# Interface swaps in a minibinder against shikimate kinase

An arginine stands out on one helix of Lapidilactobacillus shikimate kinase, the target here, placing a positive charge in a site that also offers aromatic rings, aliphatic side chains and a glycine-rich loop.

Target sequence: MTVILMGFMGVGKTTTAQVLAQEYQLTQLDNDQFLCQREQATVAELFHQYGEAGFRQRELQACQAAMQQQPQILALGGGMVEAAASREFLQQQAPVLWLKSDFATCWQRIQHDQGRPLVQQLQQAGLAQRFERRQAWYQAVATDVIEVAQQTPHDLAGEIYHRYFK

Starting binder, a helical protein of 78 residues: MSKIEKLIETVPLLIDYIYDHPGDEEADKKSFKYLRRLLSSEEQKEKFDKILDDIAKQKFEDEEELKEKFAKELRKLA

This is the structural model for those sequences.
């Protein structure tokens, strides 16, 4: 059984998957890393060679190939739901877990990302539009939801372990 | 399609990706290094570096404004 994790940037998805791997000894894959390794290419190379549609097609193919490795946890990029074909695929999977938070909480966590200069250039309003567009798509494809609220990644990992692996 | 037109098309998509995938600064650097290598001359590469630096010092209301500014500056490399 593979638990698919999705959610907007800043919800702690990657850290939660790392805790599940390290403290609960679960196997995990990150789809963005898997895509780049599978294609032997950077994201820029993929966009340059294939355009957006070709990138999204390969992102989905990577997800399908990652699922065949049967990881216990598969973490998706926040933009996976942008493509209709990817949403259709995810709607056929279970469990698809949405780590749900409000925008203010996500913004608080990402507004101080000093390692990403381009992220620092956006104001709160620009990220809010992207957040709102995606909430409906997360809701449409999710089978399960955890409200992140004030939980740490460690707390979230414990709840996920108890729900799916205990 | 010219190399500059490809850059103008690619950079906005890369910006979308960067906002969706926090925490991999090294991958971001490799991606912009790849784009830089598509340019034919050292003069164009130096101008590209300056465009990236200038954009990093500005504030934008939303991502479309950021993308439009990038596209405008990249067209000057033509």
């Amino acid at each position: 059984m593979t638990v698919i994790l999705m959610g907007f940037m800043g919800v702690g998805k990657t850290t939660t998957a790392q805790v599940l791997a390290q403290e609960y000894q679960l196997t995990q894959l990150d789809n963005d890393q898997f895509l780049c390794q599978r294609e032997q290419a950077t994201v820029a190379e993929l966009f340059h060679q294939y355009g957006e549609a070709g990138f999204r097609q390969r992102e989905l193919q990577a997800c399908q190939a990652a699922m065949q490795q049967q990881p216990q946890i598969l973490a998706l990029g926040g933009g996976m739901v942008e493509a209709a074909a990817s949403r259709e695929f995810l709607q056929q999977q279970a469990p698809v877990l949405w780590l749900k938070s409000d925008f203010a909480t996500c913004w608080q966590r990402i507004q101080h990302d000093q390692g990403r200069p381009l992220v620092q250039q956006l104001q709160q309003a620009g990220l809010a539009q992207r957040f709102e567009r995606r909430q409906a798509w997360y809701q449409a494809v999710a089978t399960d939801v955890i409200e992140v609220a004030q939980q740490t990644p460690h707390d979230l990992a414990g709840e996920i372990y108890h729900r799916y692996f205990k | 399609m010219s190399k500059i037109e490809k850059l103008i098309e690619t950079v906005p998509l890369l910006i979308d990706y960067i906002y969706d995938h926090p925490g991999d600064e090294e991958a971001d650097k490799k991606s912009f290094k790849y784009l830089r290598r598509l340019l034919s001359s050292e003069e164009q590469k130096e101008k590209f570096d300056k465009i990236l630096d200038d954009i990093a010092k500005q504030k934008f209301e939303d991502e479309e404004e950021l993308k439009e500014k990038f596209a405008k500056e990249l067209r000057k490399l033509a």

Every structure and binding outcome below comes from computation, with no experimental measurement behind it. Each mutant is built on the running best, initially the starting binder, and compared with it.

## T10S/D20Y/Y34L/L38V

Binder Thr10 rests on target Phe47 and His48, and binder Asp20 forms salt bridges with target Arg130 and Arg134. Binder Tyr34 and Leu38 also meet His48, the tyrosine with a hydrogen bond. There is reason to expect that these swaps make binding much weaker. The mutant has no reliable pose. Losing the charge and trimming the side chains around His48 could both contribute.

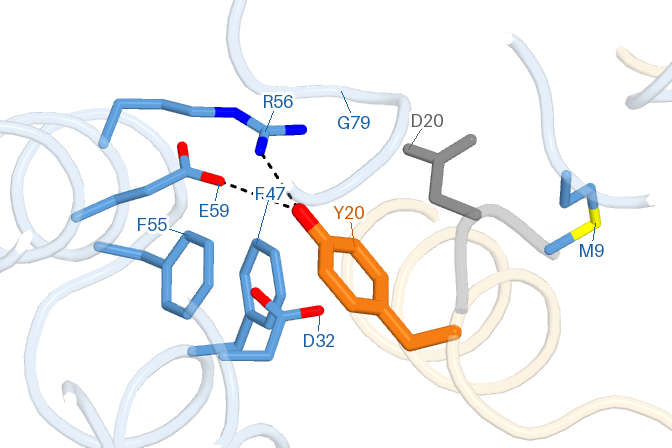
D20Y, with the old side chain gray, the new one orange, and target residues including Asp32, Phe55 and Gly79 blue. Each close-up shows one of several predicted models, with close polar atoms joined by dashes; only those that persist from model to model count as bonds in the text.

## Y19I/S41T/A56G/E63A

Binder Tyr19 lies against target Val119 and Leu122, and binder Glu63 pairs with target Arg130. The binder's Ser41 has no lasting contact, and its Ala56 grazes target Gln121. With these swaps, the binder likely ranks far above the running best, and all are carried forward.

Ile19 keeps the tyrosine's partners and adds Arg130, while Ala63 gives up the salt bridge. Thr41 and Gly56 remain peripheral, and the backbone of binder Ile55 gains a hydrogen bond to Gln121. Isoleucine may fit this aliphatic patch better, but no swap can take the credit alone.

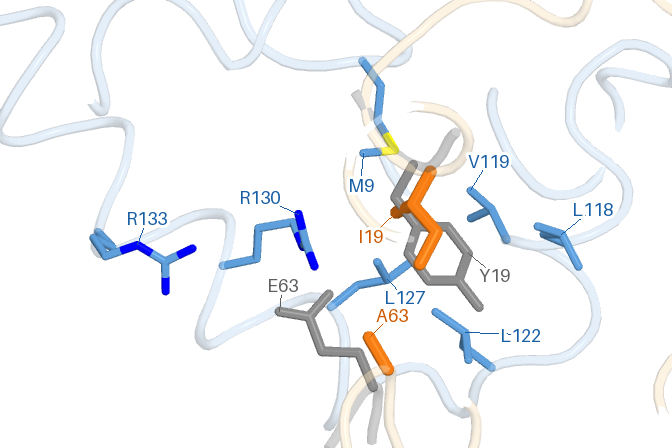
Y19I and E63A with target Val119, Leu122 and Arg130.

## K6Y/L38M/F60V/A63D

Binder Lys6 and Leu38 touch target His48. The binder's Phe60 makes backbone hydrogen bonds with target Gln121 and Gln123, and its Ala63 brushes target Leu122 and Arg130. Flag on this set: possible large affinity loss. The model cannot place the mutant with confidence, so the cause stays open.

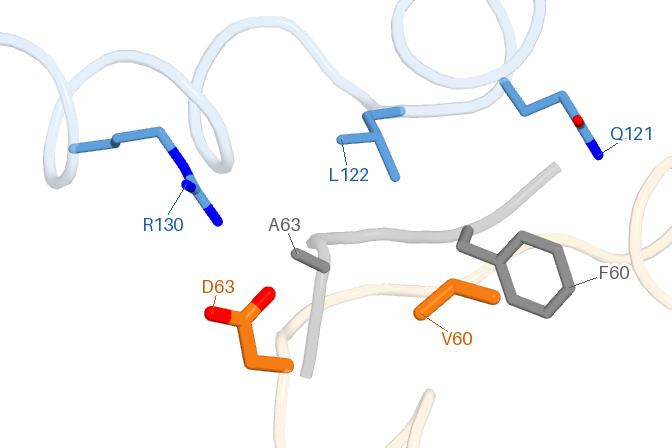
F60V and A63D laid onto the earlier pose, with target Gln121, Leu122 and Arg130.

## D20Q

Asp20, at the end of binder helix 1, pairs with target Arg130 and Arg134. There is reason to expect that D20Q weakens binding greatly. Gln20 touches and hydrogen-bonds to Arg134, but the salt bridges vanish, as does the one from binder Asp16 to Arg130. A longer, neutral amide seems a poor substitute for a carboxylate between positive charges.

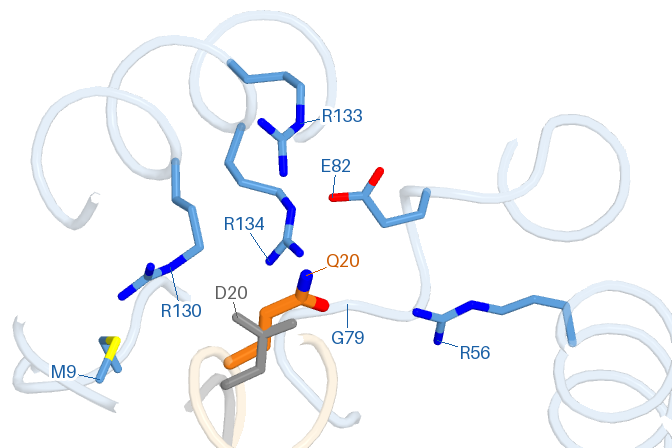
D20Q with target Gly79, Arg130 and Arg134.

## I18P

Ile18, in binder helix 1, leans on target Leu118. With I18P, the binder likely ranks far below the running best. No dependable pose emerges. Proline lacks the backbone NH that helices use for hydrogen bonding, so it may distort this stretch of the interface.

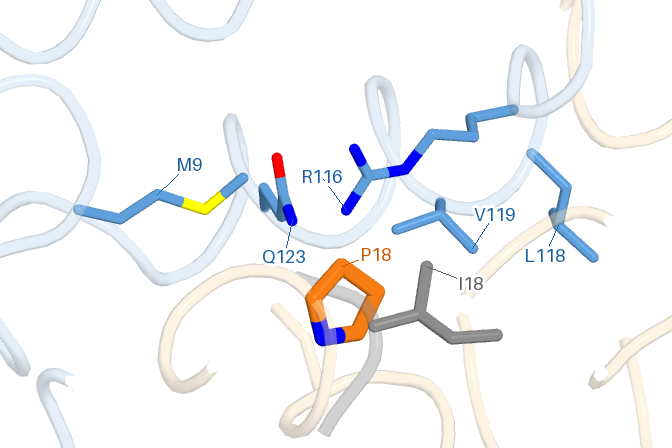
I18P with target Arg116, Leu118 and Val119.

## K30G

Lys30, in binder helix 2, only skims target Thr42. Flag on K30G: a large affinity loss is predicted. Gly30 has no lasting contact, the pose shifts, and binder Tyr17 loses target Asp32 and Phe55. Flexible glycine may loosen the helix, which would explain effects so far from the swap.

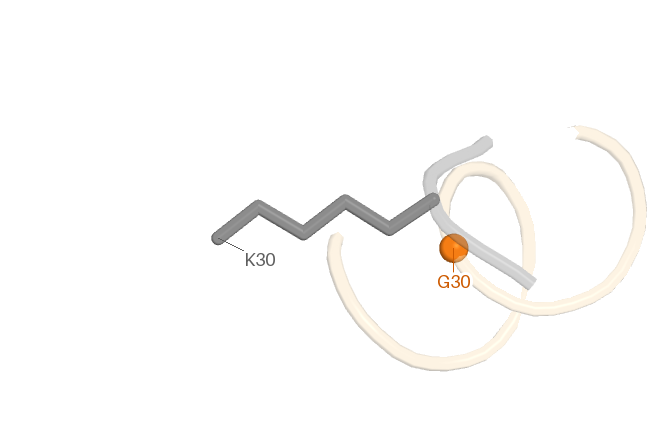
K30G, with the old binder laid onto the new pose and no target residue near enough to draw.

## Y17A

Tyr17, in binder helix 1, hydrogen-bonds to target Asp32 and nestles against target Val43, Phe47 and Phe55. There is reason to expect much weaker binding from Y17A. Ala17 reaches only Phe47, and the binder moves. Tyrosine probably suits this pocket because its ring covers the nonpolar surface while its hydroxyl reaches the acid.

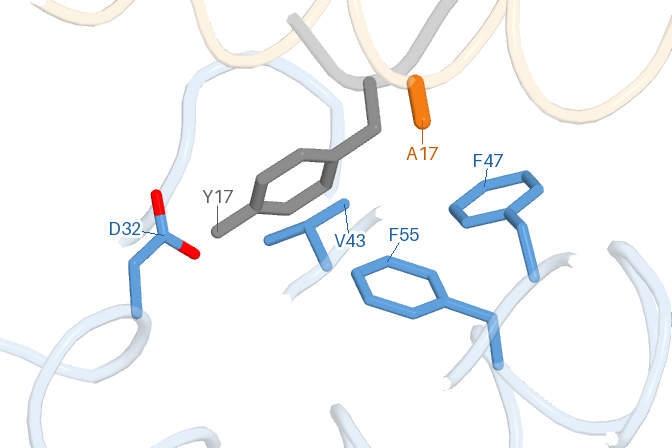
Y17A with target Asp32, Val43, Phe47 and Phe55.

## T10I

Thr10, in binder helix 1, contacts target Phe47 and His48. With T10I, the binder likely ranks above the running best, and the swap is kept.

Ile10 itself rests only on His48. Elsewhere, binder Ser31 gains a hydrogen bond to the backbone of target Ala44 and binder Asp20 reaches target Gly79, though binder Leu14 leaves Ala44. Isoleucine is more hydrophobic and more at home in a helix than threonine, and either property may help.

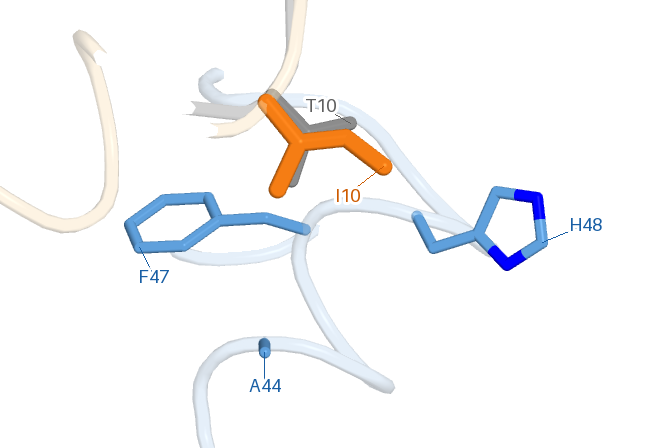
T10I with target Ala44, Phe47 and His48.

## D20N

Binder Asp20 now touches target Gly79 while bridging target Arg130 and Arg134. Flag on D20N: possible large affinity loss. Asn20 hydrogen-bonds to Arg134 and, through its backbone, to Gly79, but forms no salt bridge. Asparagine is nearly the size of aspartate, so this result and D20Q together point to charge as the missing ingredient.

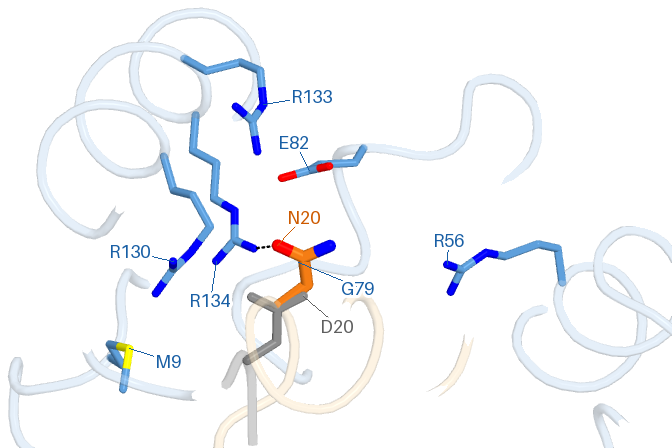
D20N with target Gly79, Arg130 and Arg134.

## L14Q/I19N/L38Y/A63G

Binder Leu14 meets target Val43, and binder Leu38 meets target His48. The binder's Ile19 covers target Val119, Leu122 and Arg130, a patch its Ala63 just reaches. There is reason to expect that this combination makes binding far weaker. No pose is trustworthy. Putting polar amides against nonpolar surfaces is a plausible cause, though the other swaps cannot be excluded.

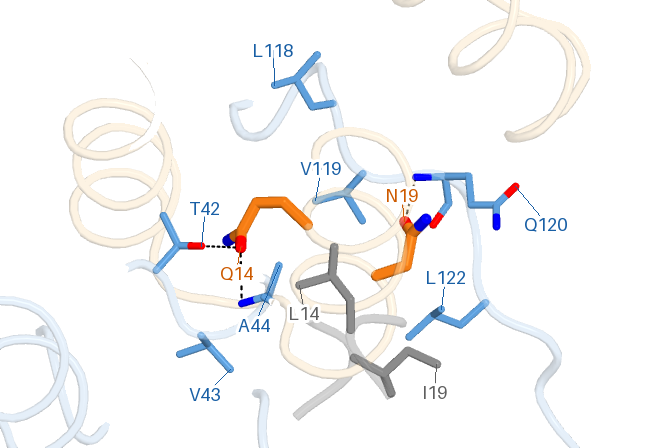
I19N and L14Q with target Val43, Ala44, Val119 and Leu122.

## S31L/L38K/K57E/L66A

Binder Ser31 hydrogen-bonds to the backbone of target Ala44. Binder Leu38 and Leu66 sit on target His48 and Leu118 respectively, and binder Lys57 grazes target Gln121. With these swaps, the binder likely ranks far below the running best. Its placement is uncertain. Leu31 cannot make the serine's side-chain hydrogen bond and may crowd Ala44, while removing the existing leucines may cost nonpolar contact.

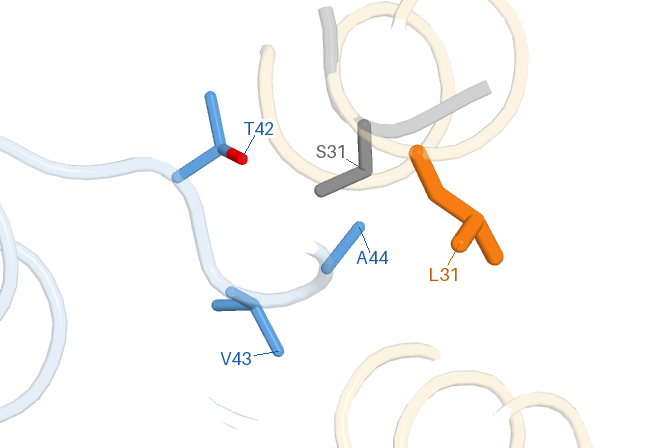
S31L laid onto the earlier pose, with target Thr42, Val43 and Ala44.

## D16N

Asp16, in binder helix 1, forms a salt bridge with target Arg130. Flag on D16N: possible affinity loss. Asn16 still reaches Arg130, through a hydrogen bond. Charge appears useful here too, although the predicted penalty is smaller than for the same swap at binder position 20.

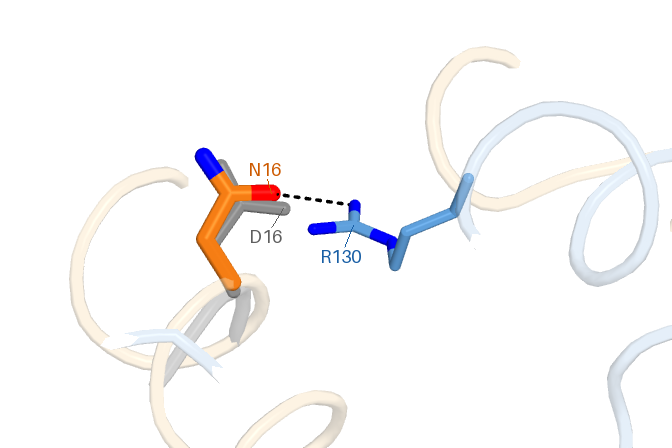
D16N with target Arg130.

## D20A/H21Y/P22K/K59R

Binder Asp20 engages target Arg130 and Arg134. In the binder loop that follows, His21 touches target Asp32 and Gly77, and Pro22 touches target Met9 and Arg116. Binder Lys59 hydrogen-bonds to the backbone of target Gln120. There is reason to expect that these swaps weaken binding sharply. The model settles on no clear pose. Given the earlier Asp20 mutants, the lost charge may be enough, so little can be inferred about the other swaps.

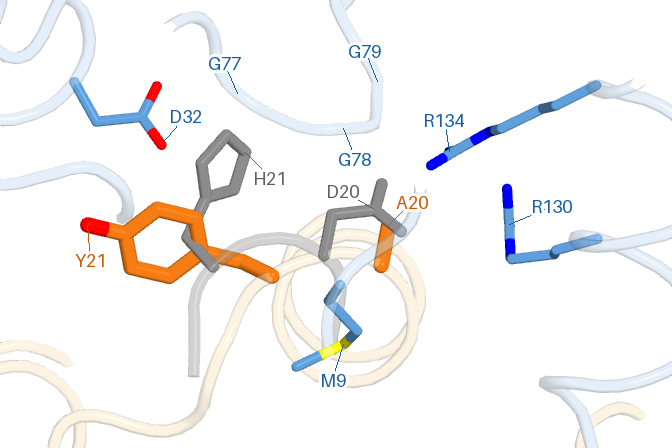
H21Y and D20A with target Asp32, Gly77, Arg130 and Arg134.

## K59S

Lys59, in the loop before binder helix 4, bonds to the backbone of target Gln120 and lies along target Gln121. With K59S, the binder likely ranks above the running best, and this swap is carried forward. Ser59 only brushes target Gln121 and Gln123, so the contacts do not explain the predicted gain.

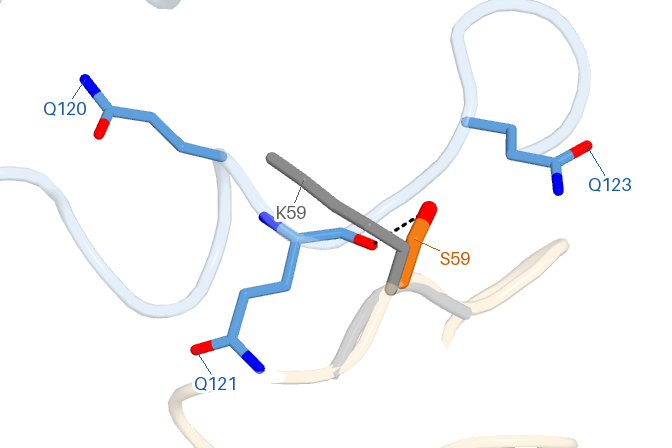
K59S with target Gln120, Gln121 and Gln123.

## F60L

In the same binder loop, Phe60 bonds backbone to backbone with target Gln121 and Gln123. Flag on F60L: a large drop in predicted affinity. Leu60 loses those bonds and makes only glancing contact with target Gln121 and Ala125. Leucine offers the same backbone groups, so the phenyl ring probably helps hold the loop in position.

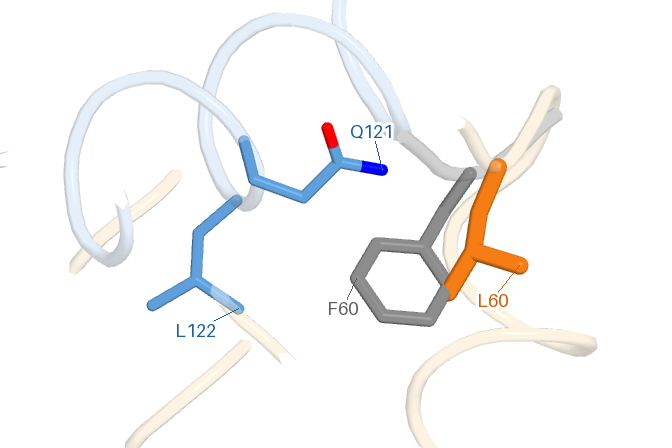
F60L with target Gln121 and Leu122.

## L35F

Leu35, in binder helix 2, rests on target Ala44. There is reason to expect that L35F makes binding much weaker. Phe35 still touches Ala44, but binder Ser31 loses its hydrogen bond there, and binder Leu14 and His21 lose target Val43 and Asp32 respectively. The bulkier ring may wedge the surfaces apart.

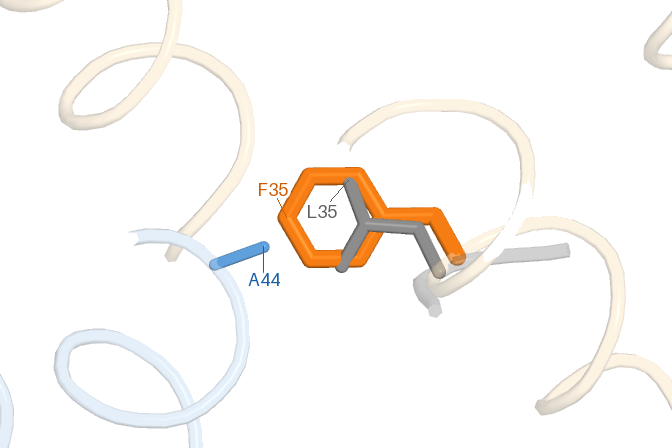
L35F with target Ala44.

## I10K

Binder Ile10 lies against target His48. With I10K, the binder likely ranks far below the running best. No convincing pose is found. A long, charged side chain presumably fits poorly beside the target's rings, where threonine is accepted and isoleucine preferred.

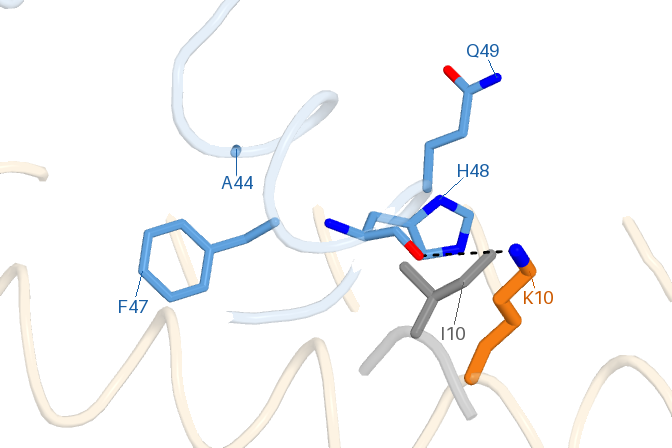
I10K with target Ala44, Phe47, His48 and Gln49.

## T10I/Y19I/S41T/A56G/K59S/E63A

These accumulated swaps give the overall best design, which has a confidently modelled interface and is predicted to bind far better than the start.

Final sequence: MSKIEKLIEIVPLLIDYIIDHPGDEEADKKSFKYLRRLLSTEEQKEKFDKILDDIGKQSFEDAEELKEKFAKELRKLA

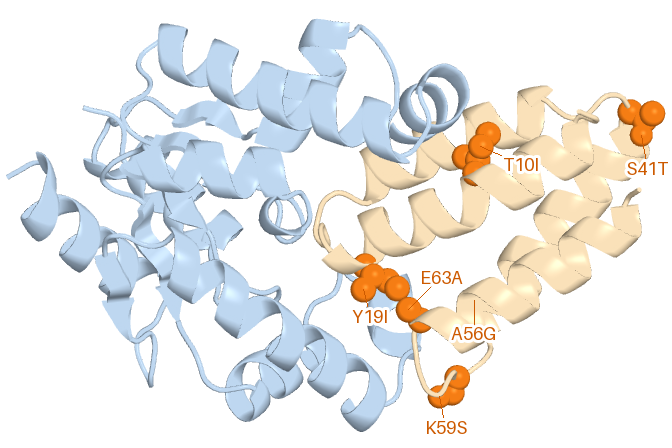
The final complex, with the target pale blue, the binder pale orange and side chains that differ from the start as orange spheres.

The predictions favor a binder anchored by helix 1. It wants aspartate at position 20 for target Arg130 and Arg134, a supporting aspartate at 16, and tyrosine at 17 for the pocket of target Asp32, Val43, Phe47 and Phe55. Aliphatic binder residues surround these, with Ile10 on target His48, Leu14 on target Val43, Ile18 on target Leu118 and Ile19 on target Leu122.

Elsewhere on the binder, the predictions favor leucine at 35, phenylalanine at 60 and serine over lysine at 59. Binder Ser31, Tyr34 and Leu38 cover the target helix bearing Ala44 and His48, though none is tested alone. The modelled results argue against neutralizing binder Asp16 or Asp20, shrinking Tyr17 or Phe60, enlarging Leu35 or placing lysine at 10. They also disfavor the helix breakers proline at 18 and glycine at 30, even though position 30 scarcely meets the target.